# Nanobody variants against the endoribonuclease YoeB

Target, the bacterial endoribonuclease YoeB: MRLVFEDQGWEDYTSWLKNDRKMLARINRLIEDVKRDPFTGIGKPEPLKYHLPGVWSRRIDDEHRLVYLVTDKEVVILAARYHY

Starting nanobody: EVQLVESGGGVVQPGGSLRLSCAASGFTFSRSLMLWYRQAAGIERELIASINSGGSTSYVKSVKGRFTISRDNSENTMYLQMNSLRAEDTGLYYCAKIPRRKGPGGGPGPRYYFYWGQGTLVTVSS

A model of the two together, with the target as the first chain:
């Protein structure tokens, strides 16, 4: 599956470059695991069904979530900072 | 203010065609992922198609090959061409824009929620 960043997701992702390389490494591990299997794996993947149908979340840490949409062709990163 | 207005729904016979439109305003449409959802009575809304800012399209299995999502960035409008319609396609069709944060910690309102139109009804019946 292809990896796509929407604008918020890219902004979040790149915000970690300046100040927290450990966090970026964690996010990269999560993204690789999402590409392997979008629905199971590290970070306690869970669907956001009622609020955001088709959208999934994995824990980066207590404060931050990786939020992504899964399609038949792509994983679309919607956010990689804060949580809903 | 983000606004999404669906149109083009109606009553058609099985095998017929309809073209839905979603007129968008209040955001940079050309850079946004846009989505079509549908909701049959008594069922949760389901994602059926998406089109990203680069024009790449995706579909769920039940509509793939029959529905075509497209966008016209000069008109801020997304379309759904629906062909070979079936009774199972009956429902309320919504266009949607992905959620957007209003800032760290947020202002008033939810941090993440989809922007939705009011929906346009499609009825496929003999």
């Amino acid at each position: 599956m292809r990896l796509v960043f929407e604008d918020q997701g890219w902004e979040d992702y790149t915000s970690w470059l300046k100040n927290d390389r450990k966090m970026l490494a964690r996010i990269n591990r999560l993204i690789e695991d999402v590409k392997r299997d979008p629905f199971t794996g590290i970070g306690k993947p869970e669907p956001l069904k009622y609020h955001l149908p088709g959208v999934w979340s994995r824990r980066i840490d207590d404060e931050h979530r990786l939020v992504y949409l899964v399609t038949d062709k792509e994983v679309v990163i919607l956010a990689a900072r804060y949580h809903y | 203010e983000v606004q999404l207005v669906e149109s083009g729904g109606g009553v058609v016979q099985p095998g017929g065609s309809l073209r839905l439109s979603c007129a968008a305003s209040g955001f940079t449409f050309s850079r946004s992922l846009m989505l079509w959802y549908r909701q049959a009575a008594g069922i949760e809304r389901e994602l059926i198609a998406s089109i990203n800012s680069g024009g790449s399209t995706s579909y769920v299995k039940s509509v793939k090959g029959r529905f075509t999502i497209s966008r016209d960035n000069s008109e801020n409008t997304m379309y759904l061409q629906m062909n070979s319609l079936r009774a199972e396609d009956t429902g309320l069709y919504y266009c949607a824009k992905i959620p957007r944060r209003k800032g760290p910690g947020g202002g008033p309102g939810p941090r993440y929620y989809f922007y939705w139109g009011q929906g346009t009804l499609v009825t496929v019946s003999s």

The site on YoeB spans a helix bearing Asp7, Gln8, Glu11 and Asp12, strand residues including Leu69, Glu74 and Leu78, and loops around Leu52, Thr71 and the C-terminal Tyr84. In the starting nanobody, CDR1 meets target Glu6 and Asp7, CDR2 follows target Thr71 to Glu74, and CDR3 reaches the target's helix, Leu52 loop and tail. Numbering runs sequentially along each chain and follows no antibody scheme.

All structures and outcomes are computed rather than measured, with each change in binding reflecting how a predictive model rates the variant's interface. Every round is built on and compared with the baseline, the best design so far.

## CDR3 at the helix, with CDR1 and CDR2 alongside

Round 1 makes Ser53Thr in CDR2, and the modelled interface is essentially unchanged. Serine only grazes target Glu6, and threonine, which adds a methyl group, holds no lasting contact. Little is at stake in the exchange, and the starting design remains the baseline.

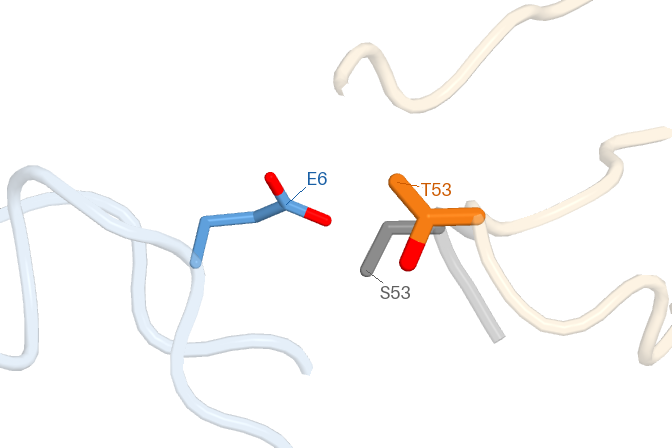
Ser53Thr beside target Glu6, with the old side chain in gray, the new one in orange and the target in blue. The close-ups each come from a single predicted structure, whose polar contacts are dashed; the discussion ignores those that don't recur across predictions.

Round 2 pairs Arg101Glu with Phe114Trp, both in CDR3, and the variant is expected to be a weaker binder. Arg101 lies against target Gln8 and Tyr82, forms a salt bridge with target Asp12 and hydrogen-bonds to the backbone of target Arg81. Glutamate keeps none of this, plausibly because it carries the same charge as that aspartate. Trp114 also loses the phenylalanine's packing against target Leu52 and Pro53, so either substitution could be responsible.

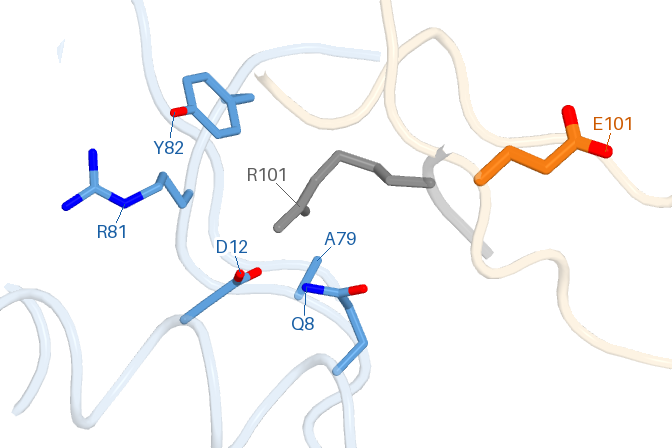
Arg101Glu among target Gln8, Asp12, Arg81 and Tyr82.

Round 3 combines Leu33Lys in CDR1, Ser58Arg in CDR2 and Arg101Gln in CDR3; the modelled interface deteriorates sharply. The nanobody cannot be placed reliably, so its new contacts are unknown. In the baseline, Leu33 rests against target Glu6 and Ser58 hydrogen-bonds to target Thr71 and Asp72. Long cations may fit poorly there, and neutral glutamine cannot replace the salt bridge of Arg101.

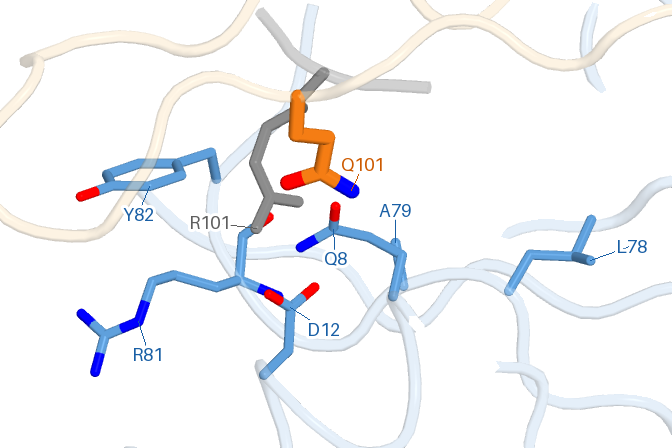
Arg101Gln with target Gln8, Asp12, Arg81 and Tyr82.

With Pro104Arg in CDR3, round 4 leaves predicted binding about where it was. Proline brushes target Tyr82, while arginine finds no stable partner. Added positive charge appears to bring nothing at this point in the loop, and the baseline stands.

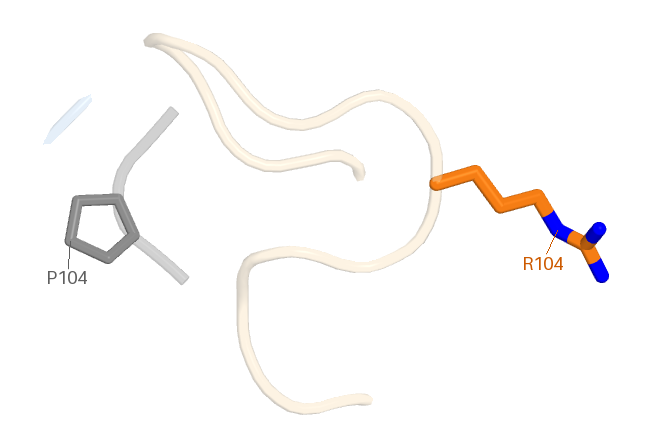
Pro104Arg, with the old binder laid onto the new pose and no target residue near enough to draw.

Round 5 introduces Arg31Lys in CDR1 and Arg101Lys in CDR3, and the modelled interface deteriorates. Lys31 loses the salt bridge to target Asp7, and Lys101 retains only a glancing contact with target Gln8. Both charges are preserved, which suggests that arginine's reach and broad hydrogen-bonding guanidinium group matter in at least one of these places.

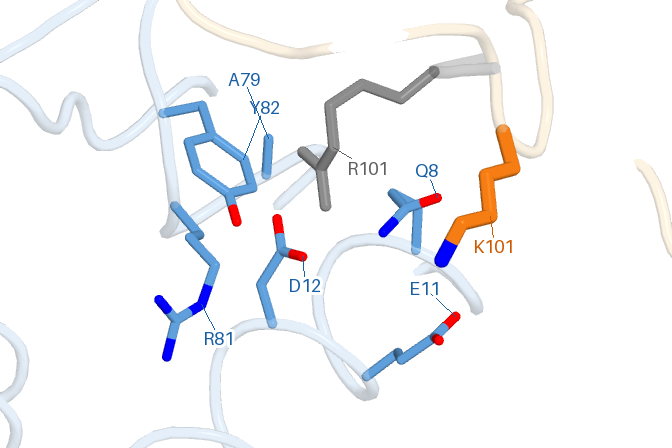
Arg101Lys near target Gln8, Glu11, Asp12, Arg81 and Tyr82.

Round 6 takes Arg31Lys with Arg111Met in CDR3, and the modelled interface holds level. The salt bridge to target Asp7 again disappears, as does a faint contact between Arg111 and target Tyr84, while binder Pro108 settles against target Tyr82. This points to Arg101Lys as the likelier cause in round 5, although compensation here cannot be excluded. Neither substitution is kept.

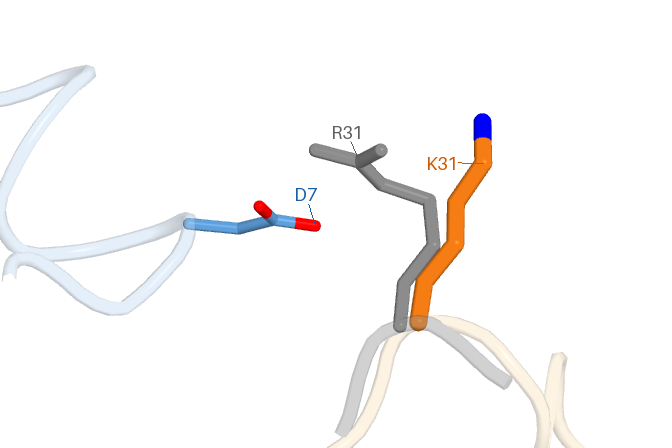
Arg31Lys beside target Asp7.

## CDR2 on the strands and CDR3 at the tail

Round 7 brings Asn52His and Ser53Tyr into CDR2 and Arg101Tyr into CDR3, giving what is expected to be a weaker binder. His52 packs against target Val4 and hydrogen-bonds to target Glu74, both of which asparagine only skims, while Tyr53 has no steady partner. Tyr101 lies against target Gln8 and Ala79 but lacks the salt bridge to target Asp12 and the bond to the target's backbone. Those losses may outweigh the gains in CDR2.

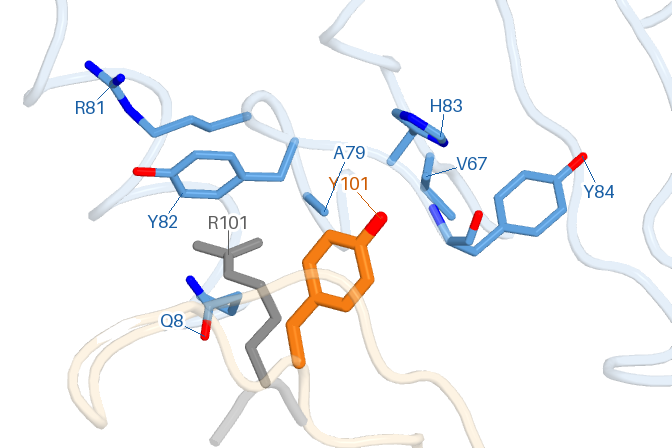
Arg101Tyr with target Gln8, Ala79 and the tail from Arg81 to Tyr84.

In round 8, Asn52Tyr in CDR2 joins Ile98Phe and Phe114Tyr in CDR3, and the modelled interface deteriorates. Tyr52 covers target Val4, Glu74 and Val76, and Phe98 reaches target Leu52 as well as Leu78. Tyr114, however, leaves target Leu52 and Pro53. The nanobody shifts, breaking hydrogen bonds from its framework Tyr37 to the backbone of target Pro53 and from its Ser58 to target Thr71. The added bulk seems to buy local packing at the expense of overall fit.

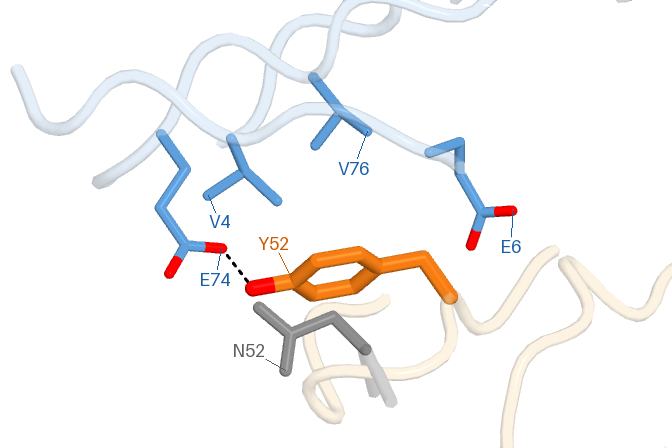
Asn52Tyr among target Val4, Glu6, Glu74 and Val76.

In round 9, Ser58Gly in CDR2 joins Pro110Asn and Phe114Trp in CDR3, and the modelled interface improves. Glycine gives up the hydrogen bonds to target Thr71 and Asp72. Asn110 meets target Tyr82, where proline had no steady contact, and Trp114 trades target Leu52 and Pro53 for His51 and Tyr84. Elsewhere, binder Leu33 gains packing with target Leu69, binder Ile98 reaches target Leu52, and binder Arg100 hydrogen-bonds to target Gln8. No substitution can be credited alone, and all three enter the baseline.

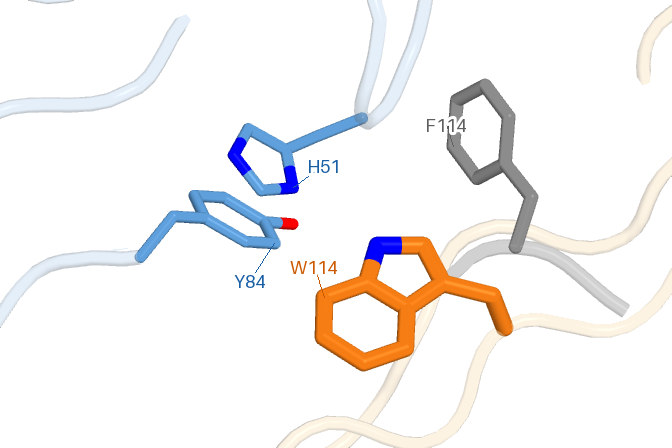
Phe114Trp with target His51 and Tyr84, the old binder laid onto the new pose.

## CDR1 on the strands and CDR3 at the helix

Round 10 makes Leu33Glu in CDR1 with Arg100Lys and Tyr112Ala in CDR3, and a far weaker binder is expected. No trustworthy arrangement of the complex emerges. In the baseline, Leu33 sits against target Glu6 and Leu69, Arg100 forms a salt bridge with target Glu11, and Tyr112 rests on target Tyr84. An acid placed beside an acid, a shorter cation and a deleted ring could each contribute.

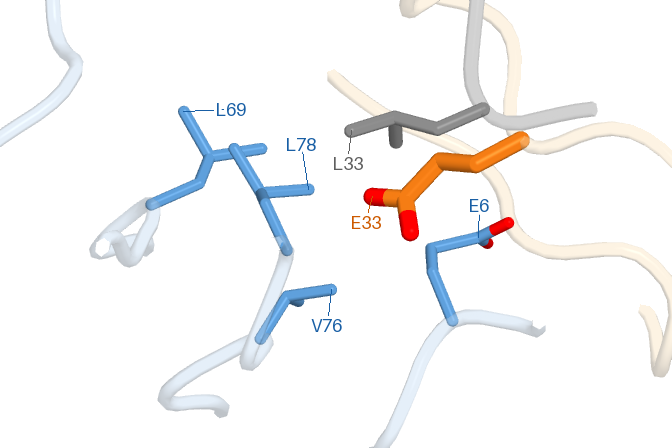
Leu33Glu among target Glu6, Leu69, Val76 and Leu78.

Thr57Glu in CDR2 and Pro99Leu and Arg100Tyr in CDR3 make up round 11, in which the modelled interface deteriorates. Glu57 keeps only the backbone hydrogen bond to target Lys73, and Leu99 loses proline's packing against target Tyr84. Tyr100 still touches target Gln8 but neither hydrogen-bonds to it nor pairs with target Glu11. Binder Lys102 takes over that salt bridge, apparently without making up the losses.

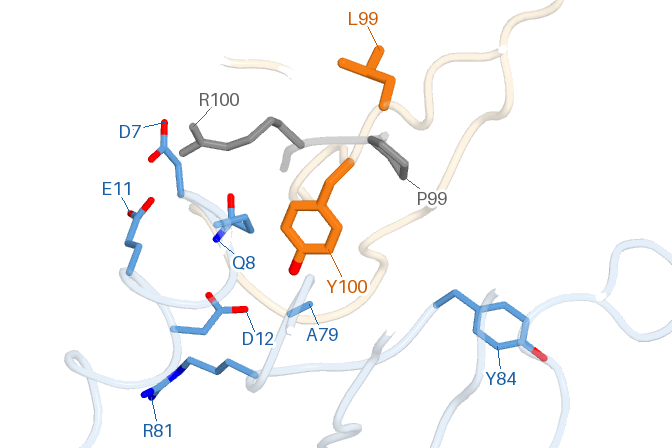
Arg100Tyr and Pro99Leu with target Gln8, Glu11, Asp12 and Tyr84.

## CDR2 along the Thr71 loop

Round 12 makes Gly58Gln alone in CDR2, and the modelled interface deteriorates severely. Glutamine packs against and hydrogen-bonds to target Thr71, which glycine scarcely reaches. Over in CDR3, contacts rearrange: some form, but Ile98 leaves target Leu52 and Asn110 leaves target Tyr82. A side chain at position 58 may hinder the seating of the whole nanobody even while making good local contacts.

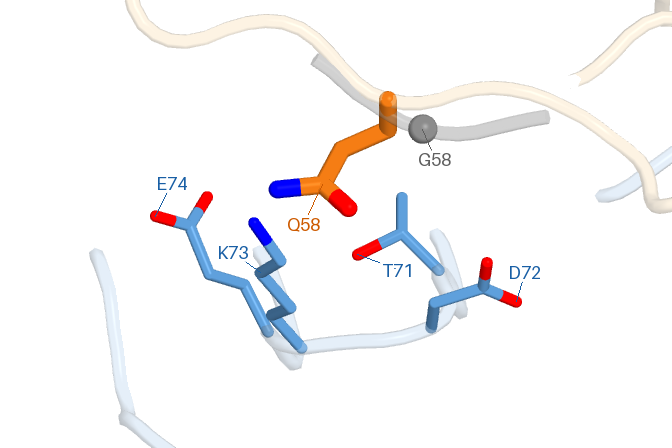
Gly58Gln beside target Thr71, Asp72, Lys73 and Glu74.

Ser56Glu in CDR2, the sole substitution of round 13, is expected to give a weaker binder. Serine hydrogen-bonds to target Glu74. Glutamate gains a salt bridge to target Arg2 but brings its negative charge close to that same Glu74. Exchanging a hydrogen bond for repulsion probably costs more than the new pairing returns.

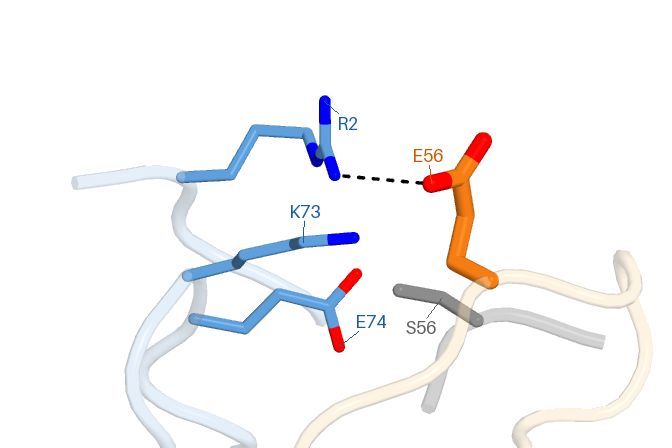
Ser56Glu with target Arg2, Lys73 and Glu74.

## CDR1 and its neighbours around Glu6 and Leu69

Round 14 combines Arg31Phe and Ser32Asp in CDR1 with Ser50Thr in CDR2, and predicted binding hardly moves. Phe31 loses the salt bridge to target Asp7, Asp32 loses serine's light touch on target Glu6, and Thr50 packs more fully against target Leu69. Binder Arg100 now pairs with target Asp7, which may cushion the loss of Arg31. The baseline is still that of round 9.

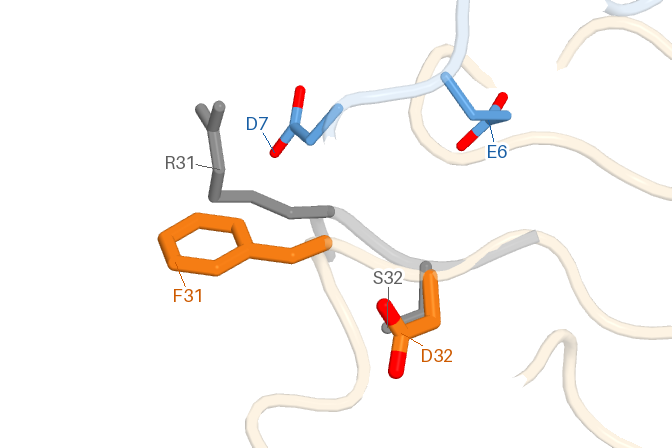
Arg31Phe and Ser32Asp beside target Glu6 and Asp7.

With Leu35Tyr in CDR1, Ser56Glu in CDR2 and Trp114Gln in CDR3, the round 15 variant is expected to be a much weaker binder. Its placement is too uncertain for contacts to be read. Ser56Glu is already unfavorable alone. In addition, Gln114 removes the ring that lies against target His51 and Tyr84, and Tyr35 may crowd a spot where leucine just reaches target Leu52 and Leu69.

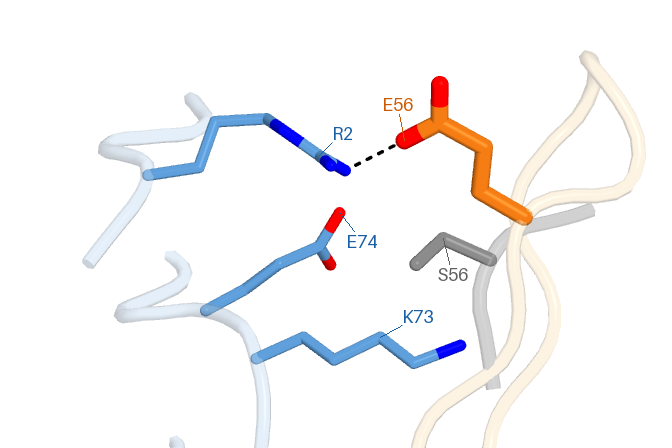
Ser56Glu in this combination, near target Arg2, Lys73 and Glu74.

Round 16 makes Ser32Asn in CDR1, and the modelled interface improves. Both residues merely graze target Glu6, and binder Ile98 loses its packing against target Leu52, so the contacts do not explain the gain. Asn32 is carried into the baseline.

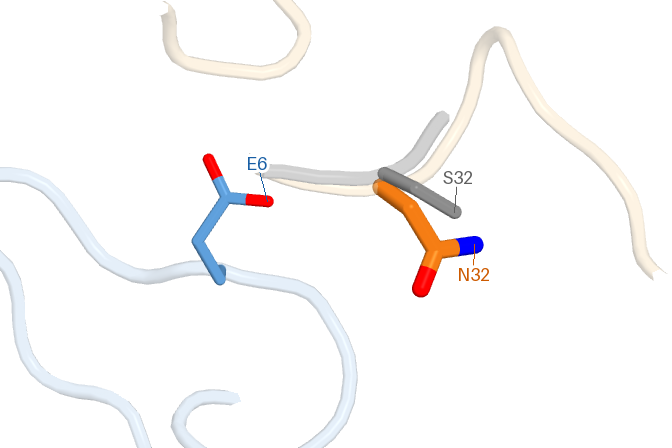
Ser32Asn beside target Glu6.

## CDR3 between the Leu52 loop and the tail

Round 17 applies Asn110Pro and Trp114Phe, returning both CDR3 positions to their starting residues, and the modelled interface improves greatly. Their partners stay the same: target Tyr82 for position 110, and target His51, Leu52 and Tyr84 for position 114. Binder Arg101 even loses its hydrogen bond to the backbone of target Arg81 and sits near that residue's positive charge. Proline may stiffen the loop and phenylalanine may fit more snugly, but the contacts establish neither idea. Both join the baseline, and the result hints that Ser58Gly was the useful part of round 9.

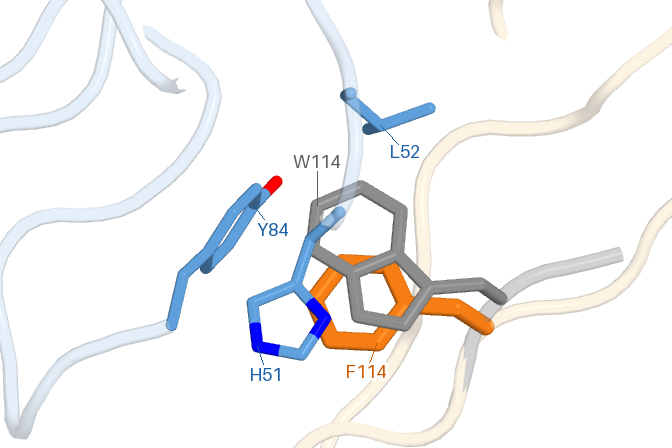
Trp114Phe among target His51, Leu52 and Tyr84.

Round 18 makes Phe114Leu in CDR3, and the variant is expected to be a far weaker binder. Leucine holds on to target Leu52 but loses target His51 and Tyr84, and binder Pro99 also comes off that tyrosine. Hydrophobicity alone seems insufficient, and a flat ring is probably needed to span the gap between loop and tail.

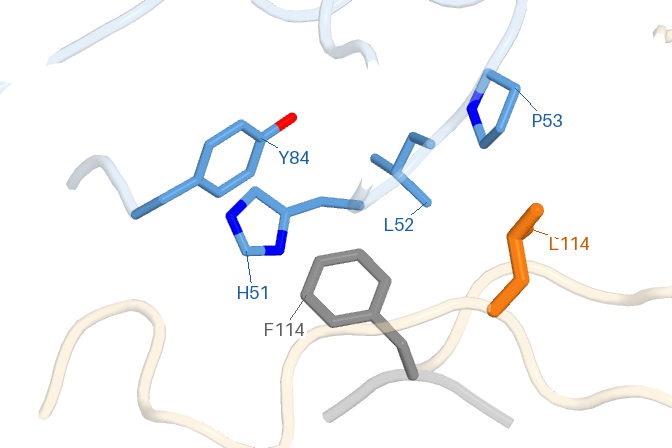
Phe114Leu with target His51, Leu52, Pro53 and Tyr84.

After Gly109Arg in CDR3, in round 19, the modelled interface deteriorates steeply. Glycine lightly touches target Tyr82, whereas arginine has no lasting partner. Nearby, binder Tyr112 comes away from target Tyr82 and binder Phe114 from target Leu52. Glycine may permit a backbone turn that positions these rings. The substitution is not kept.

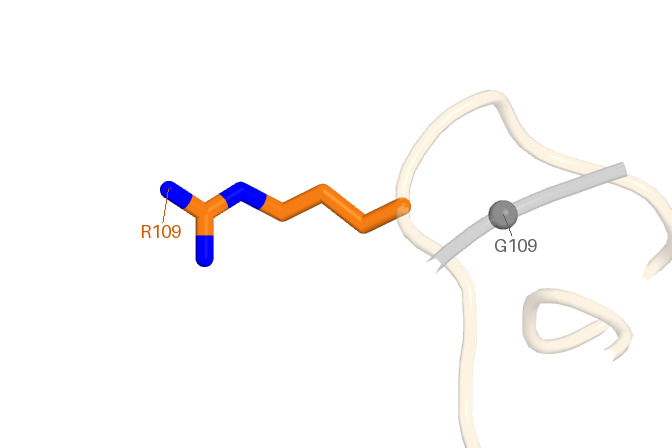
Gly109Arg, with no target residue near enough to draw.

## The interface as a whole

The highest-ranked design is the baseline from round 17. It differs from the start only by Ser32Asn and Ser58Gly, has a confidently predicted interface, and is expected to be a far stronger binder.

Its sequence: EVQLVESGGGVVQPGGSLRLSCAASGFTFSRNLMLWYRQAAGIERELIASINSGGSTGYVKSVKGRFTISRDNSENTMYLQMNSLRAEDTGLYYCAKIPRRKGPGGGPGPRYYFYWGQGTLVTVSS

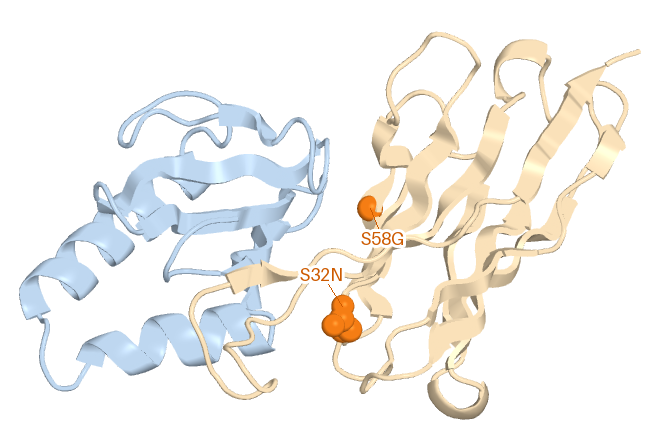
The final complex, with YoeB in pale blue, the nanobody in pale orange and the side chains that differ from the start as orange spheres.

The predictions favor a CDR3 that offers charge to YoeB's helix and rings to its tail. Arginines at binder positions 100 and 101 pair with target Glu11 and Asp12, and every variant replacing either fares worse, though always with other substitutions present. Binder Pro99, Pro110 and Tyr112 pack along target Tyr82 to Tyr84. Binder Phe114 links that tail to target His51 and Leu52, and is clearly preferred to leucine and possibly to tryptophan.

On the strands and adjoining loops, the favored design sets hydrophobic Leu33 against target Leu69 and Val76, neutral hydrogen-bonding Asn52 and Ser56 beside target Glu74, and framework Tyr37 and Trp116 over target Leu52 and Pro53. The predictions also prefer glycine at binder position 58 and asparagine at 32, while positions 31, 53, 104 and 111 tolerate at least some change.

They disfavor glutamate at binder position 56 and long side chains in place of Gly58 or Gly109. Extra local contacts are a poor guide on this target, since several variants that gain them lose contacts elsewhere and are predicted to bind more weakly.